The target is a bacterial DUF1214 domain-containing protein.

Target sequence: MDDRFLGNSYLDIDVRAVFFTMAYSSAPFMNVTNPGLGARYPSTFWDADGAYLTGEHTYRLHLPPGIPAALFWSVTTYSPVDGTMIDNGRPFPSVNSLDTRVVQEHDGSVDLHFAPELPPGAPEANWIRTNPGEGYAVTLRLYGATKPFYDQSWIPDDVVRIS

Starting nanobody, numbered sequentially along the chain: QVQLQESGGGLVQPGGSLRLSCAASGSISGYDFVGWYRQAPGKQREQVATIDIEGTPYYADSVKGRFTISRDNAKNTVYLQMNSLKPEDTAVYYCNALRFLSWFSDEESWGQGTQVTVSS

Predicted structure:
């Protein structure tokens, strides 16, 4: 087991146990609460079939309408080995609600794409480039999380493998 | 974790300008988002202007074209130039700095706020 992730004192032992627990959990997203700030971190290492997310495949994440973040949300990809953002050749392997280029569907939902190349028909602003042969975790952060998150009337869909 | 102190607020007539400064107690060069939020009496806090680690600015629709955010990492300071001020810009303005540490952890700091009042 690799214990190189984060390295801060709060999480050295507990974070390793958290990663181990998450690695055995099947999809869907797991809720990890950070007690300091009211942010909430639904995260997953797996697709809807329970296979590890890996950079050579194309995946889609559907965020249903009414994403429950009063301030903003972001979706970011992380290395499962060290817990840091993936190095995908871009400065920020993330999509966030502050970026007005991010495309919403007619019903207000958002589709995000994870792939080594931009999938046909996907908006570039909704795509996070991944690295073939490298696993990753997907984390949704909700800043100013609102009641639908807490009462679970809103949850993100499972990450679905497209190809 | 940095401490943030806002300055530059005050009373101004409609159409006027103010420049807000947010001084950080330490380096902000590693912060993924730094910016300004505001809260008017009886309303929820809302995003005004944010600048990411790459220097890309994001503005609320209500302030686009009037406000400009900048980030000076060498001085550990974030600025908000506010032009063409309107009475609806009246609020307490808060500086925020946010750094993603890992997929389940971040650091976030808020300043104490500075009052901006736009009144005829």
């Amino acid at each position: 087991m690799d214990d190189r992730f984060l390295g801060n004192s709060y999480l050295d032992i507990d974070v390793r146990a958290v990663f181990f627990t998450m690695a055995y959990s099947s999809a869907p997203f797991m809720n990890v609460t950070n007690p300091g700030l009211g942010a909430r971190y639904p995260s997953t290492f797996w697709d809807a079939d329970g296979a590890y997310l890996t950079g050579e495949h194309t995946y889609r994440l559907h965020l249903p309408p009414g994403i429950p973040a009063a301030l903003f949300w972001s979706v970011t990809t992380y290395s499962p080995v060290d817990g840091t953002m993936i190095d995908n050749g871009r400065p920020f392997p993330s999509v966030n609600s502050l970026d007005t280029r991010v495309v919403q569907e007619h019903d207000g939902s958002v589709d995000l794409h994870f792939a080594p190349e931009l999938p046909p028909g996907a908006p570039e602003a909704n795509w996070i480039r991944t690295n073939p042969g490298e696993g990753y975790a997907v984390t949704l952060r909700l800043y100013g999380a609102t009641k639908p998150f807490y009462d679970q009337s809103w949850i993100p869909d499972d990450v679905v493998r497209i190809s | 974790q940095v401490q943030l102190q806002e300055s530059g607020g005050g009373l101004v007539q409609p159409g006027g300008s103010l420049r807000l400064s947010c001084a950080a107690s330490g380096s902000i060069s590693g912060y993924d988002f730094v910016g300004w939020y505001r809260q008017a009496p009886g309303k929820q806090r809302e995003q005004v202007a944010t600048i990411d680690i790459e220097g890309t600015p994001y503005y609320a629709d209500s302030v686009k074209g009037r406000f400009t955010i900048s980030r000076d990492n060498a001085k550990n300071t974030v600025y908000l130039q506010m032009n063409s001020l309107k009475p609806e810009d009246t609020a307490v303005y808060y500086c925020n700095a946010l750094r993603f540490l890992s997929w389940f952890s971040d650091e976030e700091s808020w300043g104490q706020g500075t009052q901006v009042t736009v009144s005829s």

All structures and outcomes described here are computed predictions, unverified by experiment.

## Variant 1

What asparagine in place of nanobody Tyr58 and alanines in place of Phe100 and Leu101 do is sharply reduce predicted binding. No reliable complex is modelled. Tyr58 originally rests against target Leu98 and Asp99, and Phe100 against target Met85, Phe92, Arg141 and Tyr143, while Leu101 has no stable contact. Removing two contacting rings is a plausible cause.

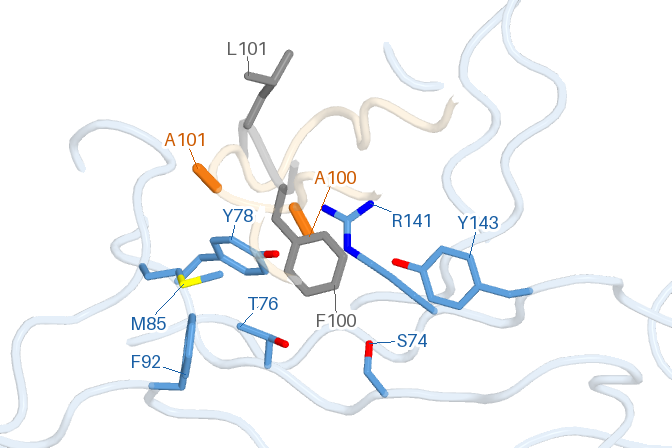
Alanines in place of Phe100 and Leu101 near target Met85, Phe92 and Arg141, with old side chains gray, new ones orange and target residues blue. The close-ups each come from a single predicted structure, whose polar contacts are dashed; the text goes by what most predictions agree on, which may be fewer bonds.

## Variant 2

With the unchanged parent sequence as the baseline, glutamate in place of Asp52 and glycine in place of Phe104 lower predicted affinity. The binding geometry becomes uncertain. Asp52 has no consistent contact to lose, but Phe104 covers target Val15, Phe19 and Val32, a hydrophobic patch that glycine cannot fill.

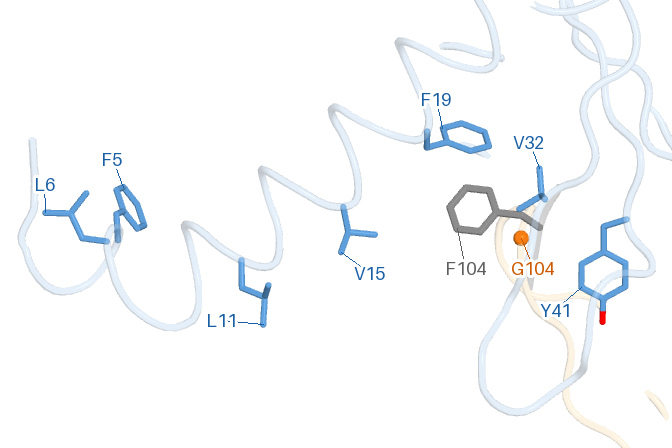
Glycine in place of Phe104, with target Val15, Phe19 and Val32.

## Variant 3

For glutamate in place of Phe33 and glycine in place of Ser102, the predicted outcome is a large loss of affinity. The model finds no convincing placement. Phe33 lies among target Phe72, Phe92, Asn96 and Leu98, largely nonpolar surroundings where a charge is probably costly. Ser102 hydrogen-bonds to target Arg141 through its backbone, which glycine could make too flexible.

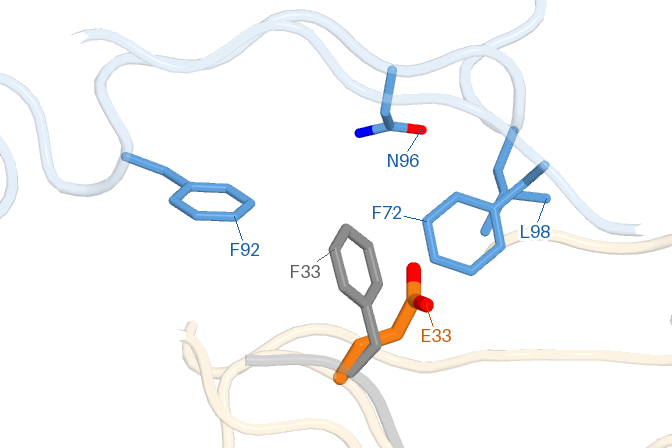
Glutamate in place of Phe33, laid onto the earlier design's pose beside target Phe72, Phe92 and Asn96.

## Variant 4

With tyrosine in place of Phe33 and histidine in place of Leu101, modelled binding appears enhanced. Tyr33 gives up target Leu98 but keeps Phe72, Phe92 and Asn96, adding a hydrogen bond to the last. Its hydroxyl seems suited to this polar spot among aromatic rings. His101 only grazes target Tyr78 and Gly83 to Met85.

Elsewhere, nanobody Ile53 and Glu54 reach target Phe92, and Glu54 forms a salt bridge with target Arg90. Nanobody Ser102 and Trp103 lose backbone hydrogen bonds to target Arg141 and Thr139, respectively. Neither mutation can be credited alone, and both enter the parent sequence.

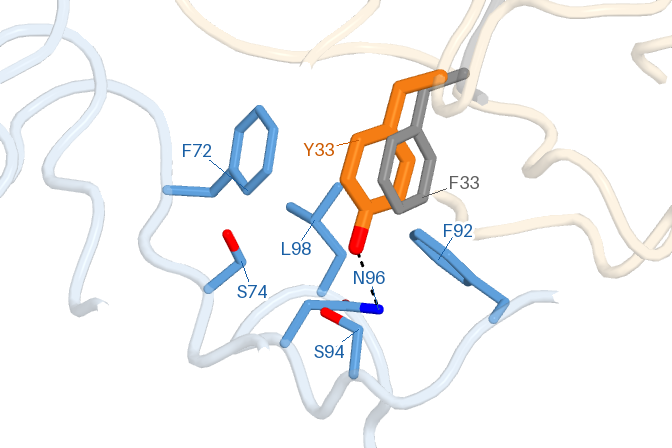
Tyrosine in place of Phe33, with target Phe72, Phe92 and Asn96.

## Variant 5

What isoleucine in place of Phe100 and tyrosine in place of Phe104 do is greatly weaken predicted binding. No dependable complex emerges. In the new parent, Phe104 has no lasting contact, whereas Phe100 meets target Met85, Phe92 and Arg141 and hydrogen-bonds through its backbone to target Tyr78. Branching close to the backbone may make isoleucine awkward there.

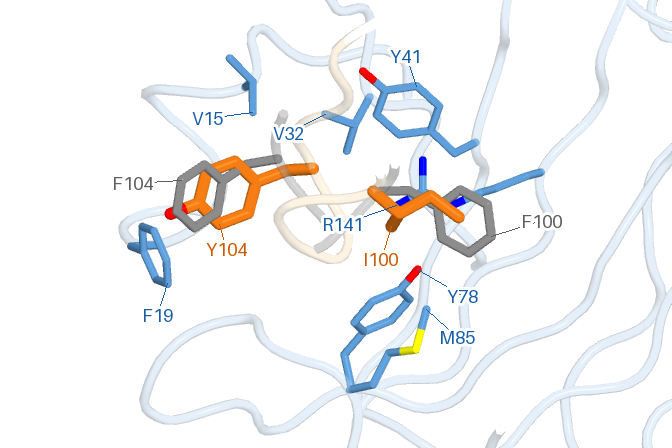
Isoleucine in place of Phe100 and tyrosine in place of Phe104, with target Phe19, Tyr78 and Arg141.

## Variant 6

Relative to the parent sequence, threonine in place of Tyr58 and leucine in place of Asp106 lower predicted affinity steeply. The nanobody's position is unresolved. Threonine offers less surface to target Leu98 and Asp99, and uncharged leucine cannot reproduce the salt bridge from Asp106 to target Arg141. Either loss could matter.

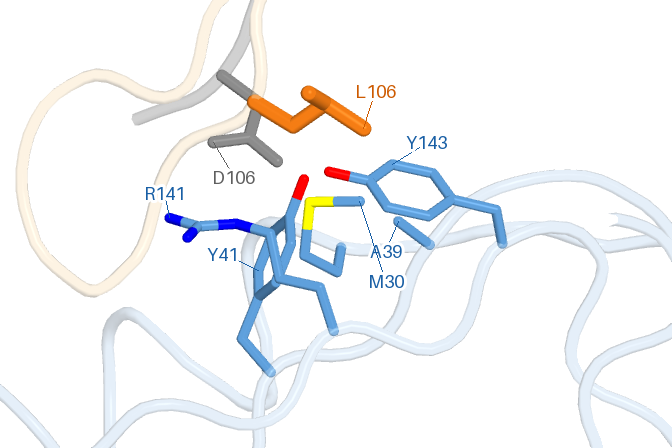
Leucine in place of Asp106, laid onto the earlier design's pose near target Tyr41, Arg141 and Tyr143.

## Variant 7

For phenylalanine in place of Tyr33 and threonine in place of Tyr58, the prediction is a large loss of affinity. No trustworthy arrangement is found. Phenylalanine lacks the hydroxyl to bond with target Asn96, but the starting design accommodates it, so suspicion falls more on removing the ring beside target Leu98 and Asp99.

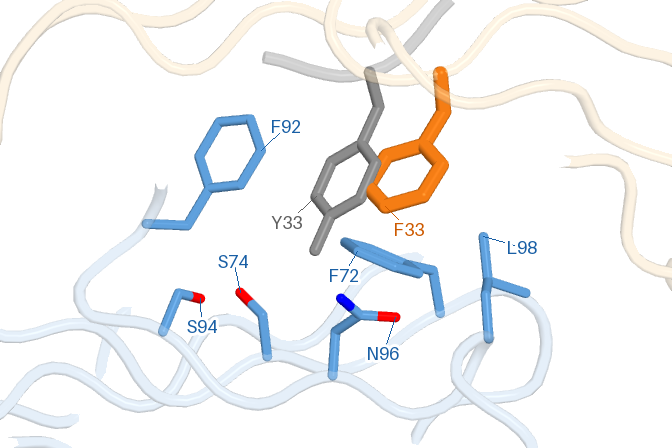
Phenylalanine in place of Tyr33, with target Phe72, Phe92 and Asn96.

## Variant 8

With aspartate in place of Glu54, glycine in place of His101 and phenylalanine in place of Trp103, predicted binding appears greatly diminished. The modelled complex is unreliable. Shorter aspartate may not reach target Arg90, and glycine may loosen CDR3. Trp103 spans target Met22, Phe45, Tyr78, Gly83 and Ala137, but the cost of shrinking it cannot be separated out.

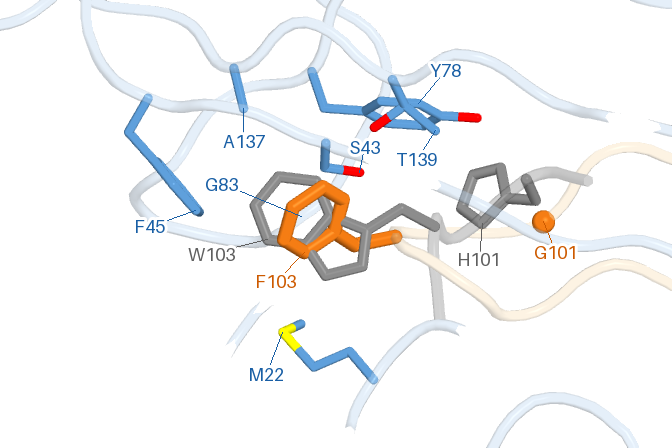
Phenylalanine in place of Trp103 and glycine in place of His101, with target Phe45, Tyr78 and Gly83.

## Variant 9

What tryptophan in place of Tyr33, tyrosine in place of Asp52 and asparagine in place of Tyr58 do is markedly reduce predicted binding. No clear docking results. Tyr33 and Asp52 both touch target Phe92, so enlarging them could crowd it, while Asn58 removes the ring against target Leu98.

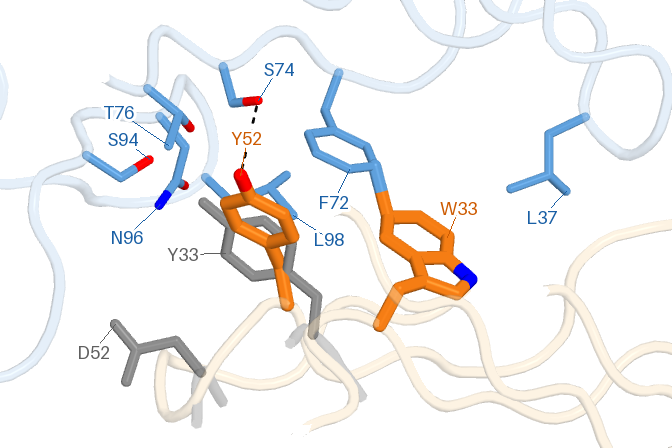
Tryptophan in place of Tyr33 and tyrosine in place of Asp52, with target Phe72, Asn96 and Leu98.

## Variant 10

Compared with the parent sequence, arginine in place of Tyr33 and tryptophan in place of Tyr58 lower predicted affinity. Arg33 contacts target Phe72 and Leu98 but abandons Phe92 and Asn96. Trp58 leaves target Asp99, stays against target Leu98 and hydrogen-bonds to its backbone.

Nanobody Gln47 moves from target Leu98 to Leu71, nanobody Thr50 also loses target Leu98, and the Glu54 salt bridge disappears. The new contacts apparently fail to compensate, although a large ring at position 58 is compatible with a defined complex.

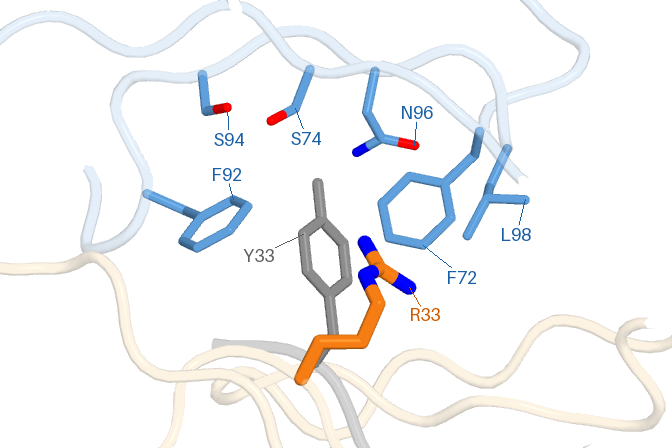
Arginine in place of Tyr33, with target Phe72, Phe92, Asn96 and Leu98.

## Variant 11

For tryptophans in place of Tyr33 and Phe100, with isoleucine in place of Asp106, a large loss of affinity is predicted. The model settles on no credible geometry. Both original rings adjoin target Phe92, where bulkier ones may not fit, and isoleucine removes the charge paired with target Arg141.

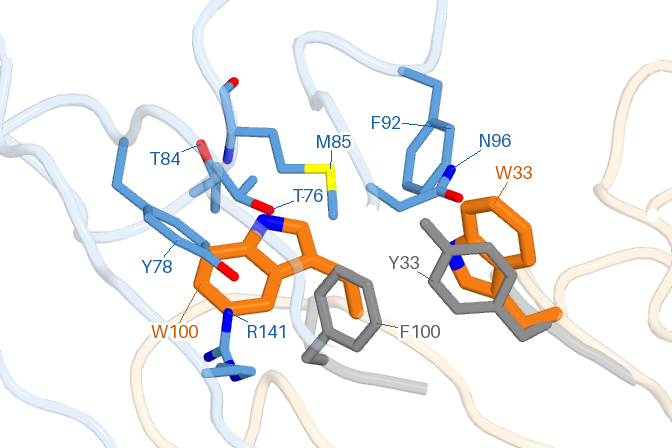
Tryptophans in place of Phe100 and Tyr33, laid onto the earlier design's pose near target Met85, Phe92 and Asn96.

## Variant 12

With phenylalanine in place of Tyr33 and lysine in place of Thr50, computed binding appears much diminished. The placement is again uncertain. Beyond losing the hydroxyl near target Asn96, this variant puts a long, charged side chain where compact Thr50 meets hydrophobic target Leu98, a likely mismatch.

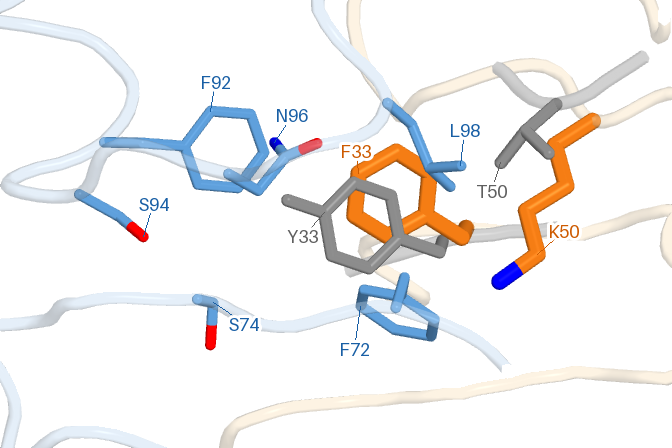
Phenylalanine in place of Tyr33 and lysine in place of Thr50, with target Phe72, Asn96 and Leu98.

## Variant 13

What methionine in place of Phe100, isoleucine in place of Trp103 and asparagine in place of Ser105 do is boost predicted binding. Met100 keeps the backbone bond to target Tyr78 and the contact with Arg141, exchanging target Met85 and Phe92 for Tyr143. Ile103 covers less surface than tryptophan but retains target Tyr78 and Gly83, including a backbone-to-backbone bond with Gly83. Position 105 has no persistent contact before or after.

Nanobody Glu108 gains target Tyr143, while Glu54 loses target Arg90 and Phe92. The contacts do not clearly explain the gain, though flexible methionine may help CDR3 settle. All three mutations join the parent sequence.

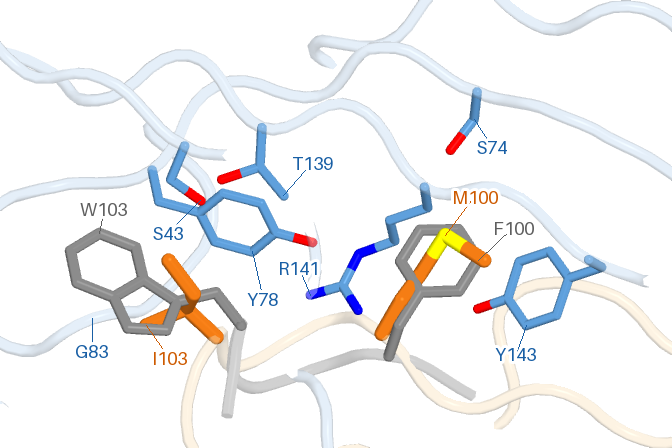
Isoleucine in place of Trp103 and methionine in place of Phe100, with target Tyr78, Gly83, Arg141 and Tyr143.

## Variant 14

Against the updated parent sequence, glycine in place of His101 and threonine in place of Phe104 lower predicted affinity sharply. In this parent, His101 lies against target Met85, and their backbones hydrogen-bond. Gly101 loses both interactions, and Thr104 loses phenylalanine's contact with target Gly83. Nanobody Ile103 gains target Phe45, but Met100 and Glu108 leave target Tyr143, suggesting a less securely anchored loop.

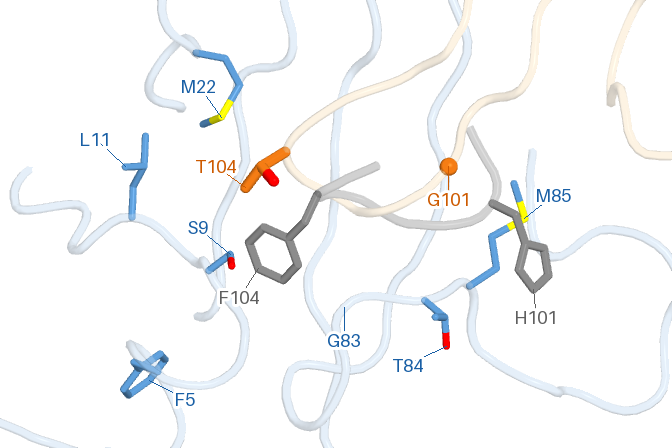
Glycine in place of His101 and threonine in place of Phe104, with target Gly83, Thr84 and Met85.

## Variant 15

For isoleucine in place of Ser102 and tyrosine in place of Phe104, the predicted outcome is a loss of affinity. Position 102 remains marginal to the interface. Tyr104 leaves target Gly83 for Val32, Tyr41 and Ser43, with a backbone bond to Tyr41. Meanwhile, nanobody Leu98 loses target Phe72, and Met100 trades target Tyr143 for Phe92. Gains at the loop tip may come at the expense of packing nearer its base.

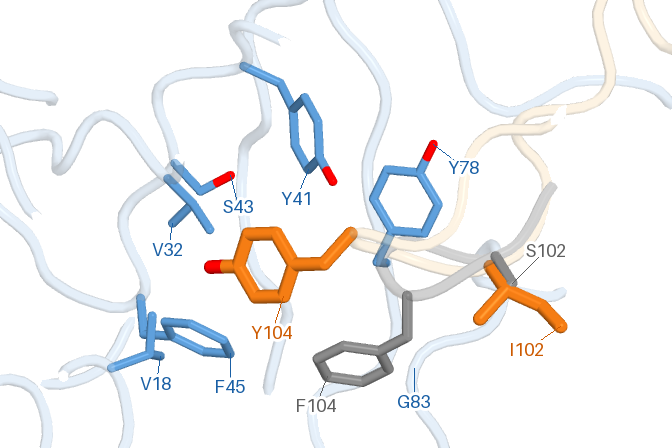
Tyrosine in place of Phe104 and isoleucine in place of Ser102, with target Val32, Tyr41, Ser43 and Gly83.

## Variant 16

With glycines in place of His101 and Phe104, and phenylalanine in place of Ile103, modelled binding appears strongly diminished. The nanobody shifts on the target. Phe103 keeps target Tyr78 and the Gly83 bond while adding Phe19, Val32, Ser43 and Phe45, and Gly104 trades target Gly83 for a backbone bond to Asn34.

However, Gly101 loses target Met85, Tyr33 loses target Phe92, and Met100 gains Phe92 but loses target Tyr78 and Tyr143. These anchors seem to matter more than the added surface.

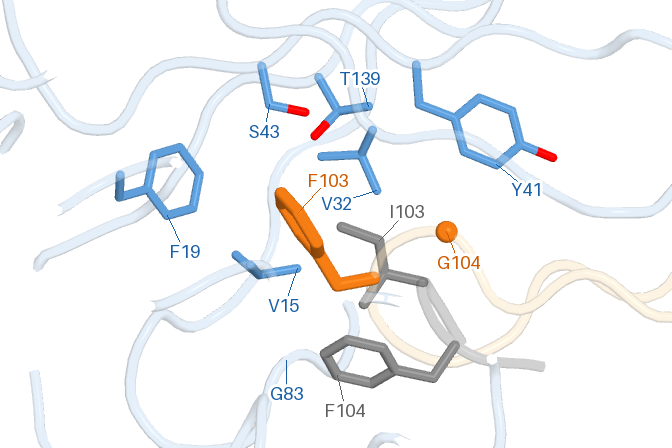
Phenylalanine in place of Ile103 and glycine in place of Phe104, with target Phe19, Val32, Ser43 and Gly83.

## Final design and target preferences

Variant 13 is the best design overall, carrying Tyr33, Met100, His101, Ile103 and Asn105. Its interface is confidently modelled, and its predicted binding is far stronger than that of the starting nanobody.

Final sequence: QVQLQESGGGLVQPGGSLRLSCAASGSISGYDYVGWYRQAPGKQREQVATIDIEGTPYYADSVKGRFTISRDNAKNTVYLQMNSLKPEDTAVYYCNALRMHSIFNDEESWGQGTQVTVSS

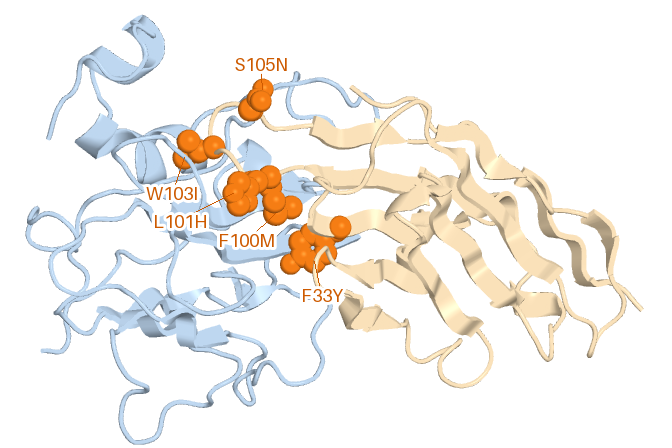
The final complex, with the target pale blue, the nanobody pale orange and side chains differing from the start as orange spheres.

Although every mutation is assessed alongside others, the predictions favor tyrosine at nanobody position 33, between target Phe72, Phe92 and Asn96. They also favor compact Thr50 and aromatic Tyr58 against target Leu98. The unmutated framework residues Tyr37, Arg45 and Trp110 cover target Leu71.

In CDR3, the preferred combination places nanobody Leu98 and flexible Met100 against target Tyr143, with aromatic Phe104 beside target Gly83 and acidic Asp106 paired with target Arg141. Backbone hydrogen bonds join Met100, His101 and Ile103 to target Tyr78, Met85 and Gly83, respectively.

The predictions disfavor variants with a charge or tryptophan at position 33, lysine at 50, a small residue at 58, glycine at 101, 102 or 104, or a hydrophobic residue at 106. They also argue against extending the CDR3 tip's contacts at the cost of these anchors.